Supplementary Note: Sequential replacements in a nanobody against a bacterial type III secretion protein

Target, a type III secretion protein from Alphaproteobacteria (possibly one domain of it): MKIDPRKLKRAQLLERIRTVERSRSALAASEAEATRRRLFGVAERTRSLARHYARQDDAMTGTDLRGAKAMQDQLQQLCALSEQHAEEAEQRSDATMDELASAERRMRRAEEDRRSLARAIVADLER
Starting binder, a nanobody of 113 residues: DVQLQASGGGSVQAGGSLRLSCVASQNISSFFSVGWYRQVPGSQRERVALISRLGIKYAGSVEGRFTISRDNAKNSIYLQMNNLKPEDSAVYYCRAVNQYYYWGQGTQVTVSS

Predicted complex (target, then binder):
């Protein structure tokens, strides 16, 4: 009994393609996670700064209060922007992690298909 | 070292309701975001609901039917699921995020037609 050698060659090729796809997805996920961590740090530091100046307002009077209010408004705006960027980075990191998980499943299936075909060839040789 | 424990899953008829709970081992107010995700075997994990400092977001398929909430005093995150449909059947996971991602154990939700 002879198994078509083109089937095994095709299975090996598909497995290599899926392995390359998984590697690219892993790189994208790593880059997205690094960006997320950086932007979370920025957002946390900006929020901490905004909270610090909000407490300073309790001790101010008169024209000092007007200047402090303007700066607090600007810091609140920067805090909102930095938190928006952090959330966008979180969503992208989630998406790249989902793509990596999918690529790993496709790679594992291609590996299993190739191995099953290889075992069938060996079994034919051992009759 | 953060642990999340999800519970409240089960079987319910279409149109029914379930309430999922997730208890954190530390103060949930310290997280940037908390949320619920779901996964059907063979499919990608889907975000269902999120609480972040920018507010609450829902997946379009569940908006108006599901409500996410949190109770900081109990370190708990909830998902109230109303008017359940068979396509809501999945394993549901809670997640909390700070510098790292923390995932809860899944809880199975099965909706019968």
């Amino acid at each position: 009994m002879k198994i078509d050698p083109r089937k095994l060659k095709r299975a090996q090729l598909l497995e290599r393609i899926r392995t390359v796809e998984r590697s690219r997805s892993a790189l994208a996920a790593s880059e997205a996670e690094a960006t997320r961590r950086r932007l979370f740090g920025v957002a946390e530091r900006t929020r901490s700064l905004a909270r610090h100046y909000a407490r300073q307002d309790d001790a101010m009077t008169g024209t000092d209060l007007r200047g402090a209010k303007a700066m607090q408004d600007q810091l609140q705006q920067l805090c909102a922007l930095s938190e928006q960027h952090a959330e966008e980075a979180e969503q992208r990191s989630d998406a790249t992690m989902d793509e990596l998980a999918s690529a790993e499943r496709r790679m594992r299936r291609a590996e299993e298909d190739r191995r099953s075909l290889a075992r069938a060839i060996v079994a034919d040789l051992e009759r | 070292d953060v642990q999340l424990q999800a519970s409240g899953g089960g079987s319910v008829q279409a149109g029914g309701s379930l309430r999922l709970s997730c208890v954190a081992s530390q103060n949930i107010s310290s997280f940037f975001s908390v949320g619920w995700y779901r996964q059907v075997p063979g499919s990608q994990r889907e975000r269902v609901a999120l609480i972040s400092r920018l507010g609450i977001k829902y997946a379009g398929s569940v908006e108006g039917r599901f409500t996410i909430s949190r109770d900081n005093a109990k370190n708990s995150i909830y998902l109230q699921m109303n008017n359940l449909k068979p396509e809501d059947s999945a394993v549901y996971y809670c997640r909390a995020v700070n510098q790292y991602y923390y995932w809860g154990q899944g809880t199975q939700v099965t909706v019968s037609s």

Both chains were numbered sequentially from their first residue, so the nanobody positions do not follow an antibody numbering scheme. All structures were computed, and with no laboratory measurement available, each effect was called from a structure prediction model's own score for the interface.

The site lay on helices of the target and was rich in charge. One stretch carried Arg36, Arg37, Phe40, Glu44 and Arg47; the other carried Glu83, Glu87, Glu90, Asp94 and Asp98. In the starting model, the binder's Phe32 (CDR1) packed on target Phe40, Glu83 and Ala86. Its CDR2 faced Glu83 and Glu87 through Ser52, Arg53, Leu54 and Lys57. In CDR3, Arg95 formed salt bridges with Glu90 and Asp94, while Asn98, Gln99, Tyr100 and Tyr101 lay along Arg36, Arg37 and Phe40. Each trial below was compared with the best design to that point, called the incumbent.

Trial 1. The replacement was R53E, in CDR2. Arg53 of the binder had formed a salt bridge with target Glu83 and packed on Glu83 and Arg47, although it sat close to the like charge of Arg47. Affinity annotation (R53E): predicted decline from the incumbent, which was retained. The new Glu53 could not be placed with confidence. A likely reason is charge reversal, which set an acid near the target's Glu83.

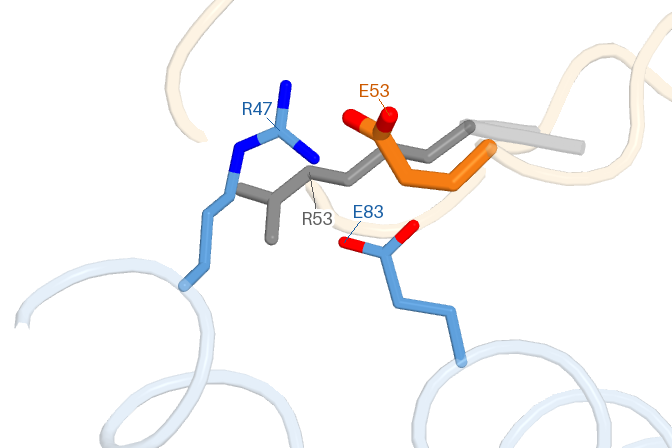
Close-up of R53E laid onto the earlier design's pose, with the old side chain gray, the new one orange and target residues Arg47 and Glu83 blue. These views use one predicted model apiece and draw its polar contacts as dashes; the text follows the consensus of the predictions, so the two can differ.

Trial 2. The replacement was F32E, in CDR1. Phe32 had packed on the target's Phe40, Glu83 and Ala86. With F32E in place, the binder appeared in the prediction to underperform the incumbent, which stayed unchanged. No reliable position emerged for Glu32. The exchange probably cost the nonpolar contact with Phe40 and added negative charge beside Glu83.

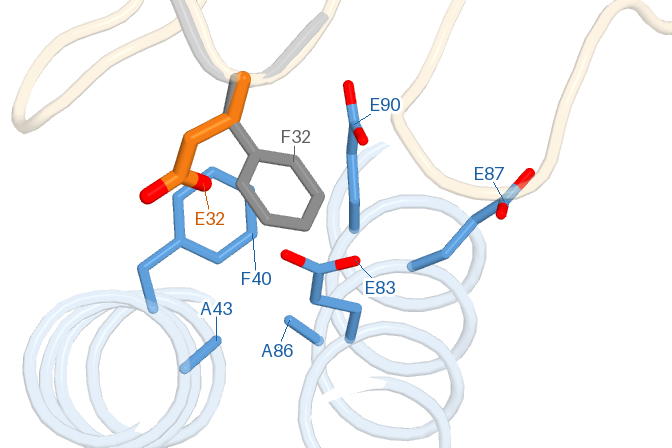
Close-up of F32E laid onto the earlier design's pose, with target residues including Phe40, Glu83 and Ala86.

Trial 3. The replacement was R95N, at the start of CDR3. Arg95 had formed salt bridges with two acids of the target, Glu90 and Asp94. Assessed R95N; the binder was predicted to underperform the incumbent, which was kept. The model gave no dependable placement for Asn95. Asparagine is uncharged, so it could not have replaced those salt bridges, which may account for the decline.

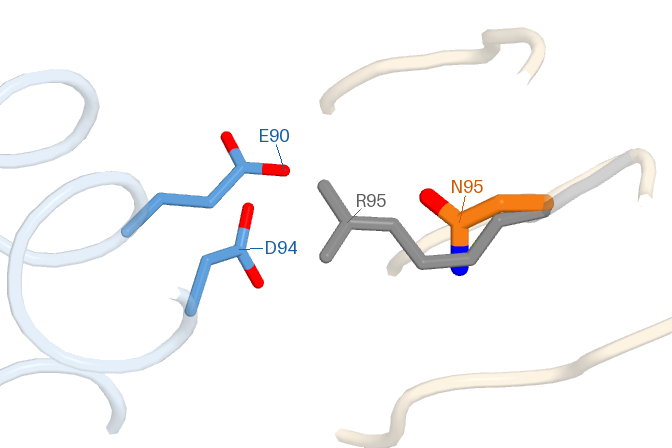
Close-up of R95N laid onto the earlier design's pose, with target residues Glu90 and Asp94.

Trial 4. The replacement was R53H, again at the CDR2 arginine that paired with target Glu83 and lay against Arg47. Affinity annotation (R53H): predicted decline from the incumbent, which was not displaced. The position of His53 was left uncertain. Histidine is shorter than arginine and carries a weaker positive charge, so it was probably a poorer partner for Glu83.

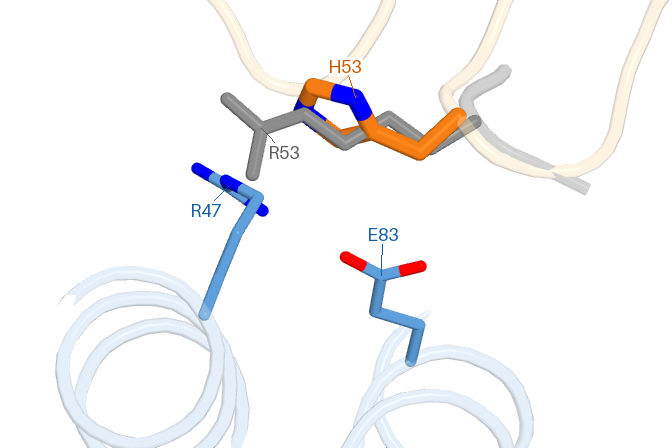
Close-up of R53H, with target residues Arg47 and Glu83.

Trial 5. Two replacements were made together, L54I + Q99Y. Leu54 in CDR2 had packed on the target's Gln84 and Glu87; Gln99 in CDR3 had made a hydrogen bond to Arg36 through its backbone. With L54I + Q99Y in place, the binder appeared in the prediction to outbind the incumbent by a large margin, and it became the new incumbent. The pose shifted. Tyr99 packed on Ala43 and Glu44 and hydrogen-bonded to Glu83, while Ile54 packed on Gln91. Arg53 now paired with Glu87, and Arg47 of the binder gained a salt bridge with Asp98. Hydrogen bonds from Ser33, Tyr37 and Gln44 were lost. The larger aromatic side chain at 99 may have helped, but the pair was not separated here.

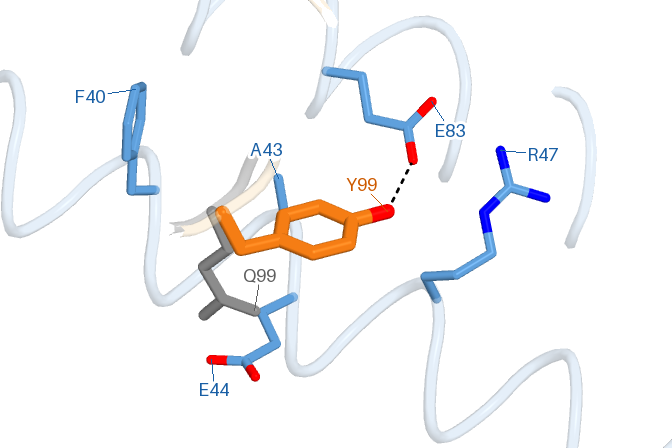
Close-up of Q99Y, with the old binder laid onto the new pose and target residues including Ala43, Glu44 and Glu83.

Trial 6. The replacements were R53Y + Y99D. In the incumbent, Arg53 had a salt bridge, a backbone hydrogen bond and packing, all with target Glu87; Tyr99 packed on Ala43 and Glu44 and hydrogen-bonded to Glu83. Assessed R53Y + Y99D; the binder was predicted to underperform the incumbent by a wide margin, and the incumbent stood. Neither new side chain was located with confidence. Together the changes removed a positive charge and added a negative one close to target glutamates, a plausible cause, though their shares could not be divided.

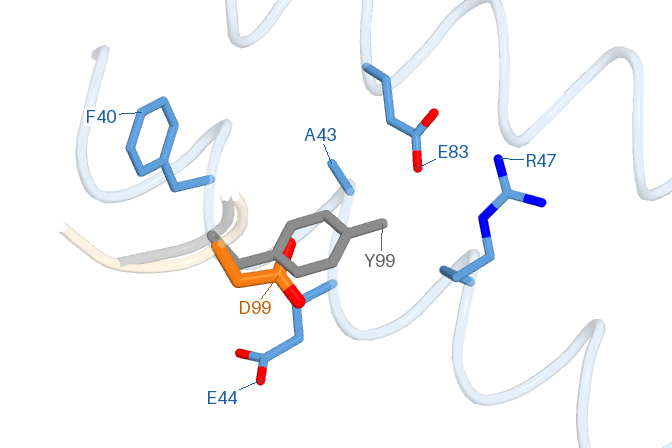
Close-up of Y99D laid onto the earlier design's pose, with target residues including Ala43, Glu44 and Glu83.

Trial 7. The replacements were Y99H + Y100N, both in CDR3. Tyr99 had touched the target's Ala43, Glu44 and Glu83, and Tyr100 had packed on and hydrogen-bonded to Glu44. Affinity annotation (Y99H + Y100N): predicted decline from the incumbent, which was retained. The pose moved: His99 made backbone hydrogen bonds to Arg36 and Arg37, and Asn100 hydrogen-bonded to Arg37. Ser33, Ser52 and Arg53 gained polar contacts, but Arg47 of the binder lost its salt bridges with Asp94 and Asp98. The loss of aromatic surface from two neighboring positions may have outweighed the gains.

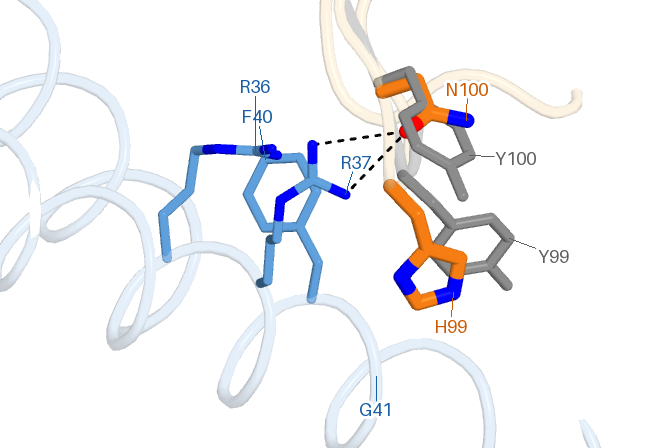
Close-up of Y99H + Y100N, with the old binder laid onto the new pose and target residues Arg36, Arg37, Phe40 and Gly41.

Trial 8. The replacement was I54T, in CDR2, where Ile54 had packed on target Gln91. With I54T in place, the binder appeared in the prediction to match the incumbent, which was not replaced. Thr54 made only marginal contact with Gln91. Little seems to have depended on this side chain in that pose.

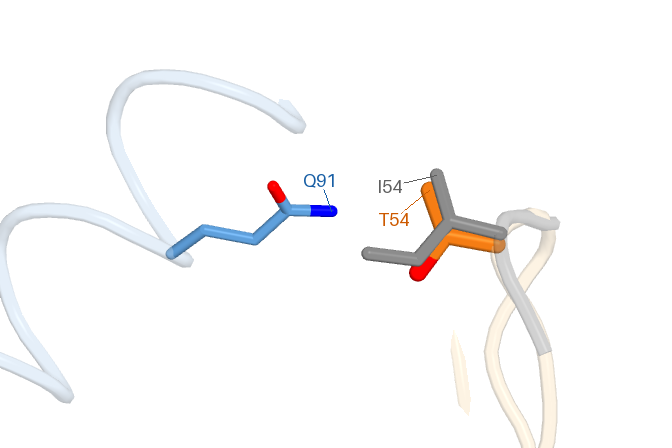
Close-up of I54T, with target residue Gln91.

Trial 9. The replacement was R53Y alone. Arg53 still held its salt bridge, backbone hydrogen bond and packing with the target's Glu87. Assessed R53Y; the binder was predicted to underperform the incumbent heavily, and the incumbent remained. Tyr53 had no trustworthy placement. Tyrosine is neutral and could not have kept the salt bridge, which probably mattered in this version of the interface.

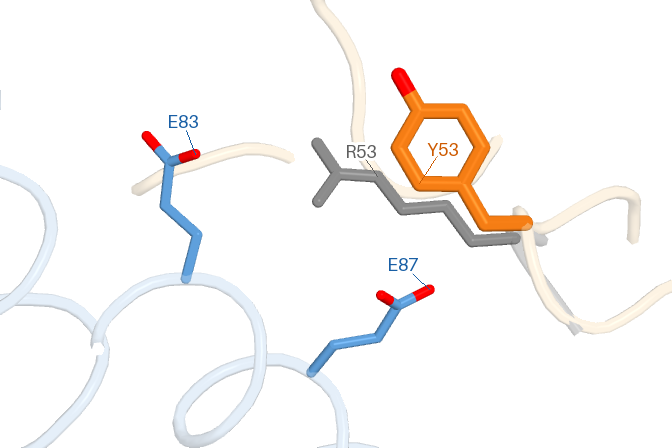
Close-up of R53Y laid onto the earlier design's pose, with target residues Glu83 and Glu87.

Trial 10. The replacement was G55R, in CDR2. Gly55 had made no steady contact with the target. Affinity annotation (G55R): predicted improvement over the incumbent, and the variant took its place. Arg55 packed on target Glu87 and formed a salt bridge with it. The pose shifted as well: Phe32 moved its contact from Glu83 to Glu44, Ser33 regained a hydrogen bond to Glu90, and Gln44 gained one to Arg105, while the binder's Arg47 lost its salt bridge with Asp98. The new opposite-charge pair offers a reasonable explanation.

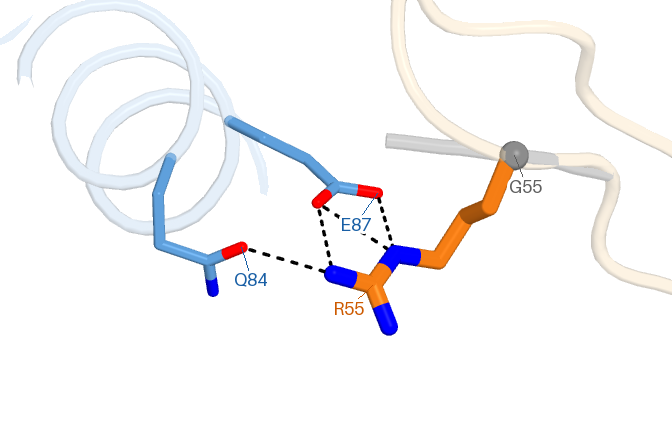
Close-up of G55R, with the old binder laid onto the new pose and target residues Gln84 and Glu87.

Trial 11. The replacement was L50Y, at the edge of CDR2, where Leu50 had only grazed target Glu90. With L50Y in place, the binder appeared in the prediction to match the incumbent, which was kept. Tyr50 packed on Glu87 and Glu90 and hydrogen-bonded to Glu90. The contacts do not explain why these additions brought no predicted gain.

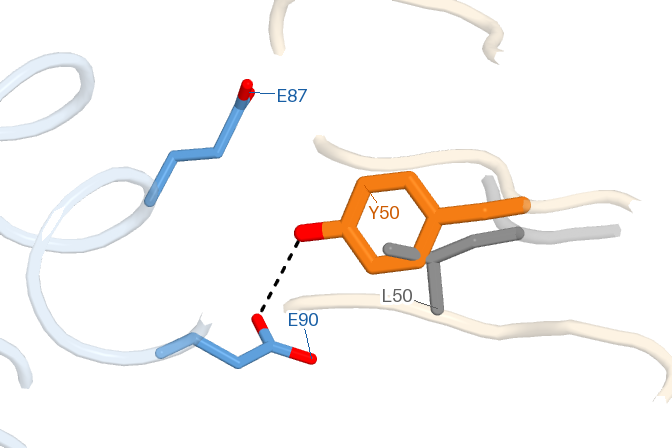
Close-up of L50Y, with target residues Glu87 and Glu90.

Trial 12. The replacement was S52Y, in CDR2. Ser52 had packed on and hydrogen-bonded to the target's Glu87. Assessed S52Y; the binder was predicted to underperform the incumbent by a large margin, and the incumbent held. Tyr52 could not be positioned reliably. Tyrosine is much bulkier than serine, and the space here may not have accommodated it.

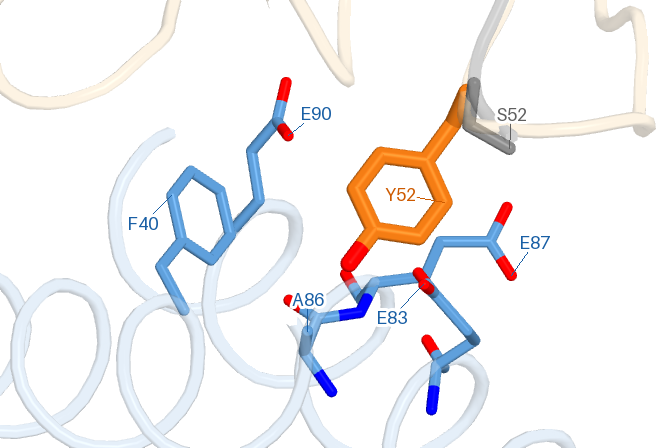
Close-up of S52Y laid onto the earlier design's pose, with target residues including Glu83, Glu87 and Glu90.

Trial 13. The replacements were S52G + I54T. Ser52 had its hydrogen bond and packing with target Glu87, and Ile54 now packed on Gln84 and Glu87. Affinity annotation (S52G + I54T): large predicted decline from the incumbent, which was retained. Both new residues were left without a confident position. Glycine has no side chain with which to keep the serine's contacts, a possible factor, but the trial did not separate the two changes.

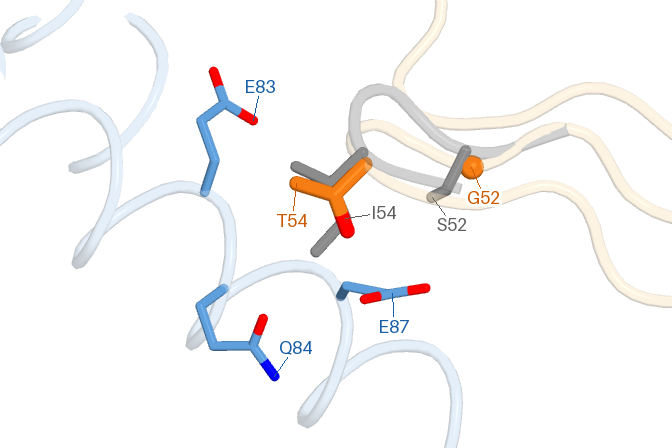
Close-up of S52G + I54T laid onto the earlier design's pose, with target residues Glu83, Gln84 and Glu87.

Trial 14. The replacements were F32I + S33N, both in CDR1. Phe32 had packed on the target's Phe40, Ala43 and Glu44, and Ser33 had hydrogen-bonded to Glu90. With F32I + S33N in place, the binder appeared in the prediction to underperform the incumbent severely, and no change was carried forward. The placement of both side chains was unreliable. Isoleucine is nonpolar but smaller than phenylalanine and not aromatic, so it may have covered Phe40 less well; any effect of Asn33 remained unresolved.

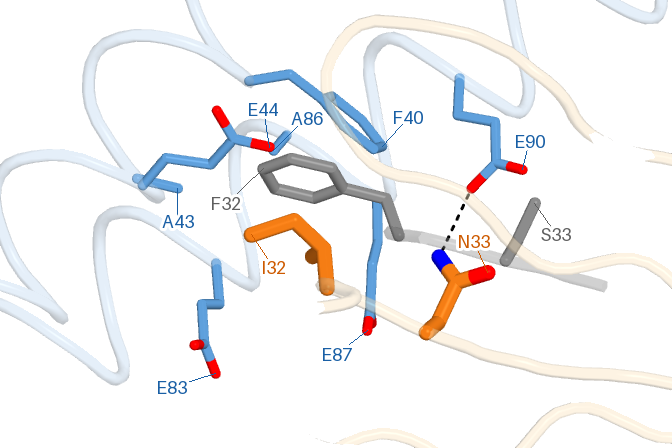
Close-up of F32I + S33N, with target residues including Phe40, Ala43, Glu44 and Glu90.

Trial 15. The replacements were S33N + Y99D. Ser33 had hydrogen-bonded to target Glu90, and Tyr99 had made backbone hydrogen bonds to Arg36 and Arg37. Assessed S33N + Y99D; the binder was predicted to fall far short of the incumbent, which stayed in place. Asn33 kept the bond to Glu90, whereas Asp99 kept only the backbone bond to Arg36. Phe32 exchanged Glu44 for Glu83, and Gln44 lost Arg105. These modest contact changes do not fully explain so large a predicted drop.

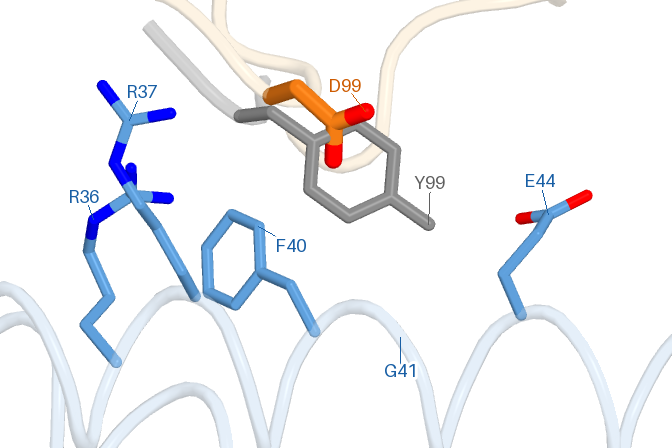
Close-up of Y99D, with target residues Arg36, Arg37, Phe40, Gly41 and Glu44.

Trial 16. The replacement was R53W. In the incumbent, Arg53 had formed salt bridges with target Glu44 and Glu83, and had packed on Glu83 and the like-charged Arg47. Affinity annotation (R53W): predicted improvement over the incumbent, and the variant was carried forward as the new one. Trp53 packed on Phe40, Ala43, Glu44, Arg47 and Glu83. Asn98 also came to pack on Phe40, while Ser52 lost its contacts with Glu87. The broad aromatic surface may have more than repaid the lost salt bridges, in a design where Arg55 already supplied a positive charge to Glu87.

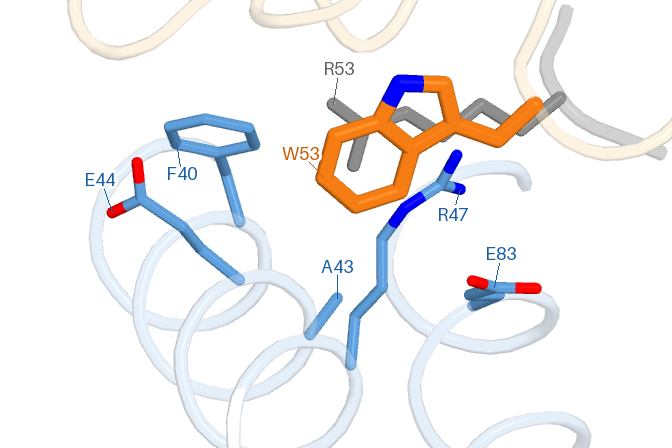
Close-up of R53W, with target residues Phe40, Ala43, Glu44, Arg47 and Glu83.

Trial 17. The replacements were Y99H + Y101F. Tyr99 had made backbone hydrogen bonds to the target's Arg36 and Arg37, packed on Phe40 and Gly41, and hydrogen-bonded to Glu44. Tyr101 had packed on Glu33, Arg36 and Met97 and hydrogen-bonded to Ser93 and Asp94. With Y99H + Y101F in place, the binder appeared in the prediction to underperform the incumbent by a wide margin, and the incumbent was kept. His99 retained only Arg36 and Phe40, and Phe101 only Glu33 and Arg36. Phenylalanine lacks tyrosine's hydroxyl, consistent with the lost hydrogen bonds at 101, but the two effects were not isolated.

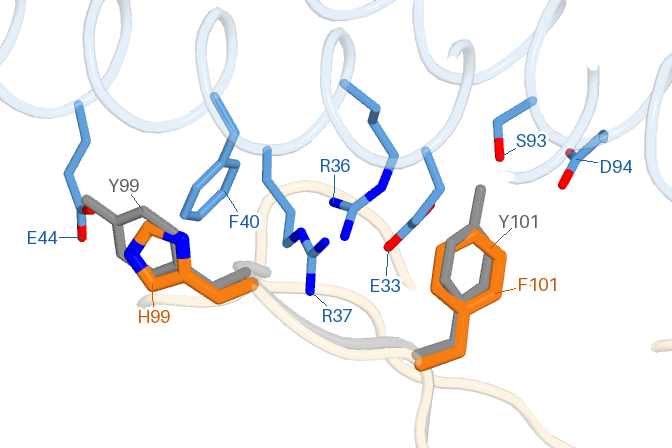
Close-up of Y99H + Y101F, with target residues including Arg36, Phe40, Glu44, Ser93 and Asp94.

Trial 18. The replacements were Y99R + Y101P, at the same two CDR3 tyrosines, with the same contacts along target residues 33 to 44 and 93 to 97. Assessed Y99R + Y101P; the binder was predicted to underperform the incumbent greatly, and the incumbent was unchanged. Neither Arg99 nor Pro101 settled into a dependable position. Both aromatic rings were lost at once, a probable contributor, with no way to apportion the effect.

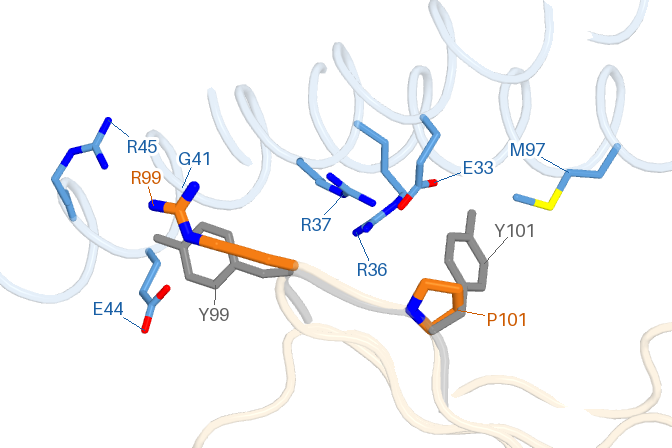
Close-up of Y99R + Y101P, with target residues including Glu33, Arg36, Arg37, Glu44 and Met97.

Trial 19. The replacement was Y99A alone. Tyr99 still had its backbone hydrogen bonds to the target's Arg36 and Arg37, its packing on Phe40 and Gly41, and its hydrogen bond to Glu44. Affinity annotation (Y99A): large predicted decline from the incumbent, which was retained. Ala99 was not confidently placed. Alanine is small and nonpolar, so it could supply neither the aromatic surface nor the side-chain hydrogen bond.

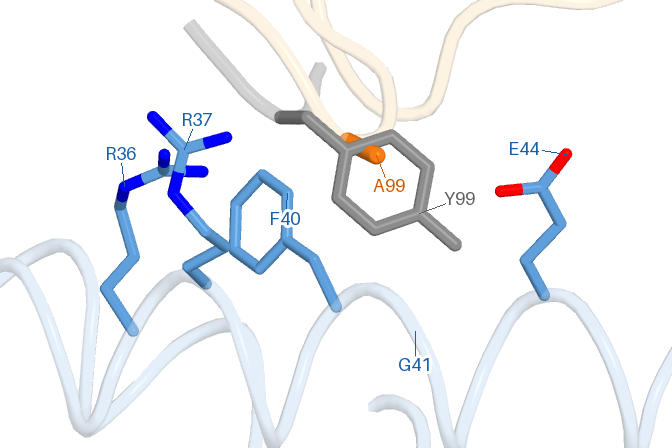
Close-up of Y99A, with target residues Arg36, Arg37, Phe40, Gly41 and Glu44.

The best design overall was therefore the incumbent set in Trial 16, which carried R53W + L54I + G55R + Q99Y relative to the start. It was predicted to be far better than the starting binder, with a confidently modelled interface.

Final binder: DVQLQASGGGSVQAGGSLRLSCVASQNISSFFSVGWYRQVPGSQRERVALISWIRIKYAGSVEGRFTISRDNAKNSIYLQMNNLKPEDSAVYYCRAVNYYYYWGQGTQVTVSS

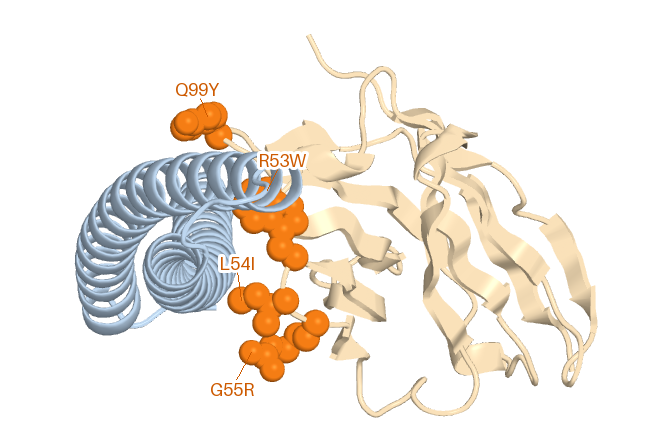
The whole final complex, with the target pale blue, the binder pale orange and the side chains that differ from the start shown as orange spheres.

For this target, the predictions favored a binder that covered Phe40 with aromatic side chains and met the surrounding acids with positive charge. Position 99 had the clearest support: tyrosine was favored, and alanine alone brought a large predicted loss. Aspartate, histidine and arginine also fared poorly there, though always alongside a second change. Position 32 favored phenylalanine; glutamate was unfavorable, and isoleucine failed only in a pair.

Position 53 depended on context. Arginine was preferred to glutamate, histidine and tyrosine in the earlier designs, yet tryptophan was preferred once Arg55 was present. Tyrosine was never tried in that later setting, so a general preference for aromatics at 53 was not shown. Arginine was favored at 55, opposite Glu87, and at 95, opposite Glu90 and Asp94, where uncharged asparagine was worse.

Position 52 favored a small serine over tyrosine, although its contacts with Glu87 proved dispensable when Trp53 arrived. Position 54 tolerated threonine in one design, and position 50 accepted tyrosine without benefit. Tyr101 appeared useful for its contacts with Ser93, Asp94 and Met97, but it was never tested alone. Overall, the predictions advise against adding acids near Glu44 and Glu83, against trimming the aromatic contacts around Phe40, and against assuming that more contacts mean stronger binding.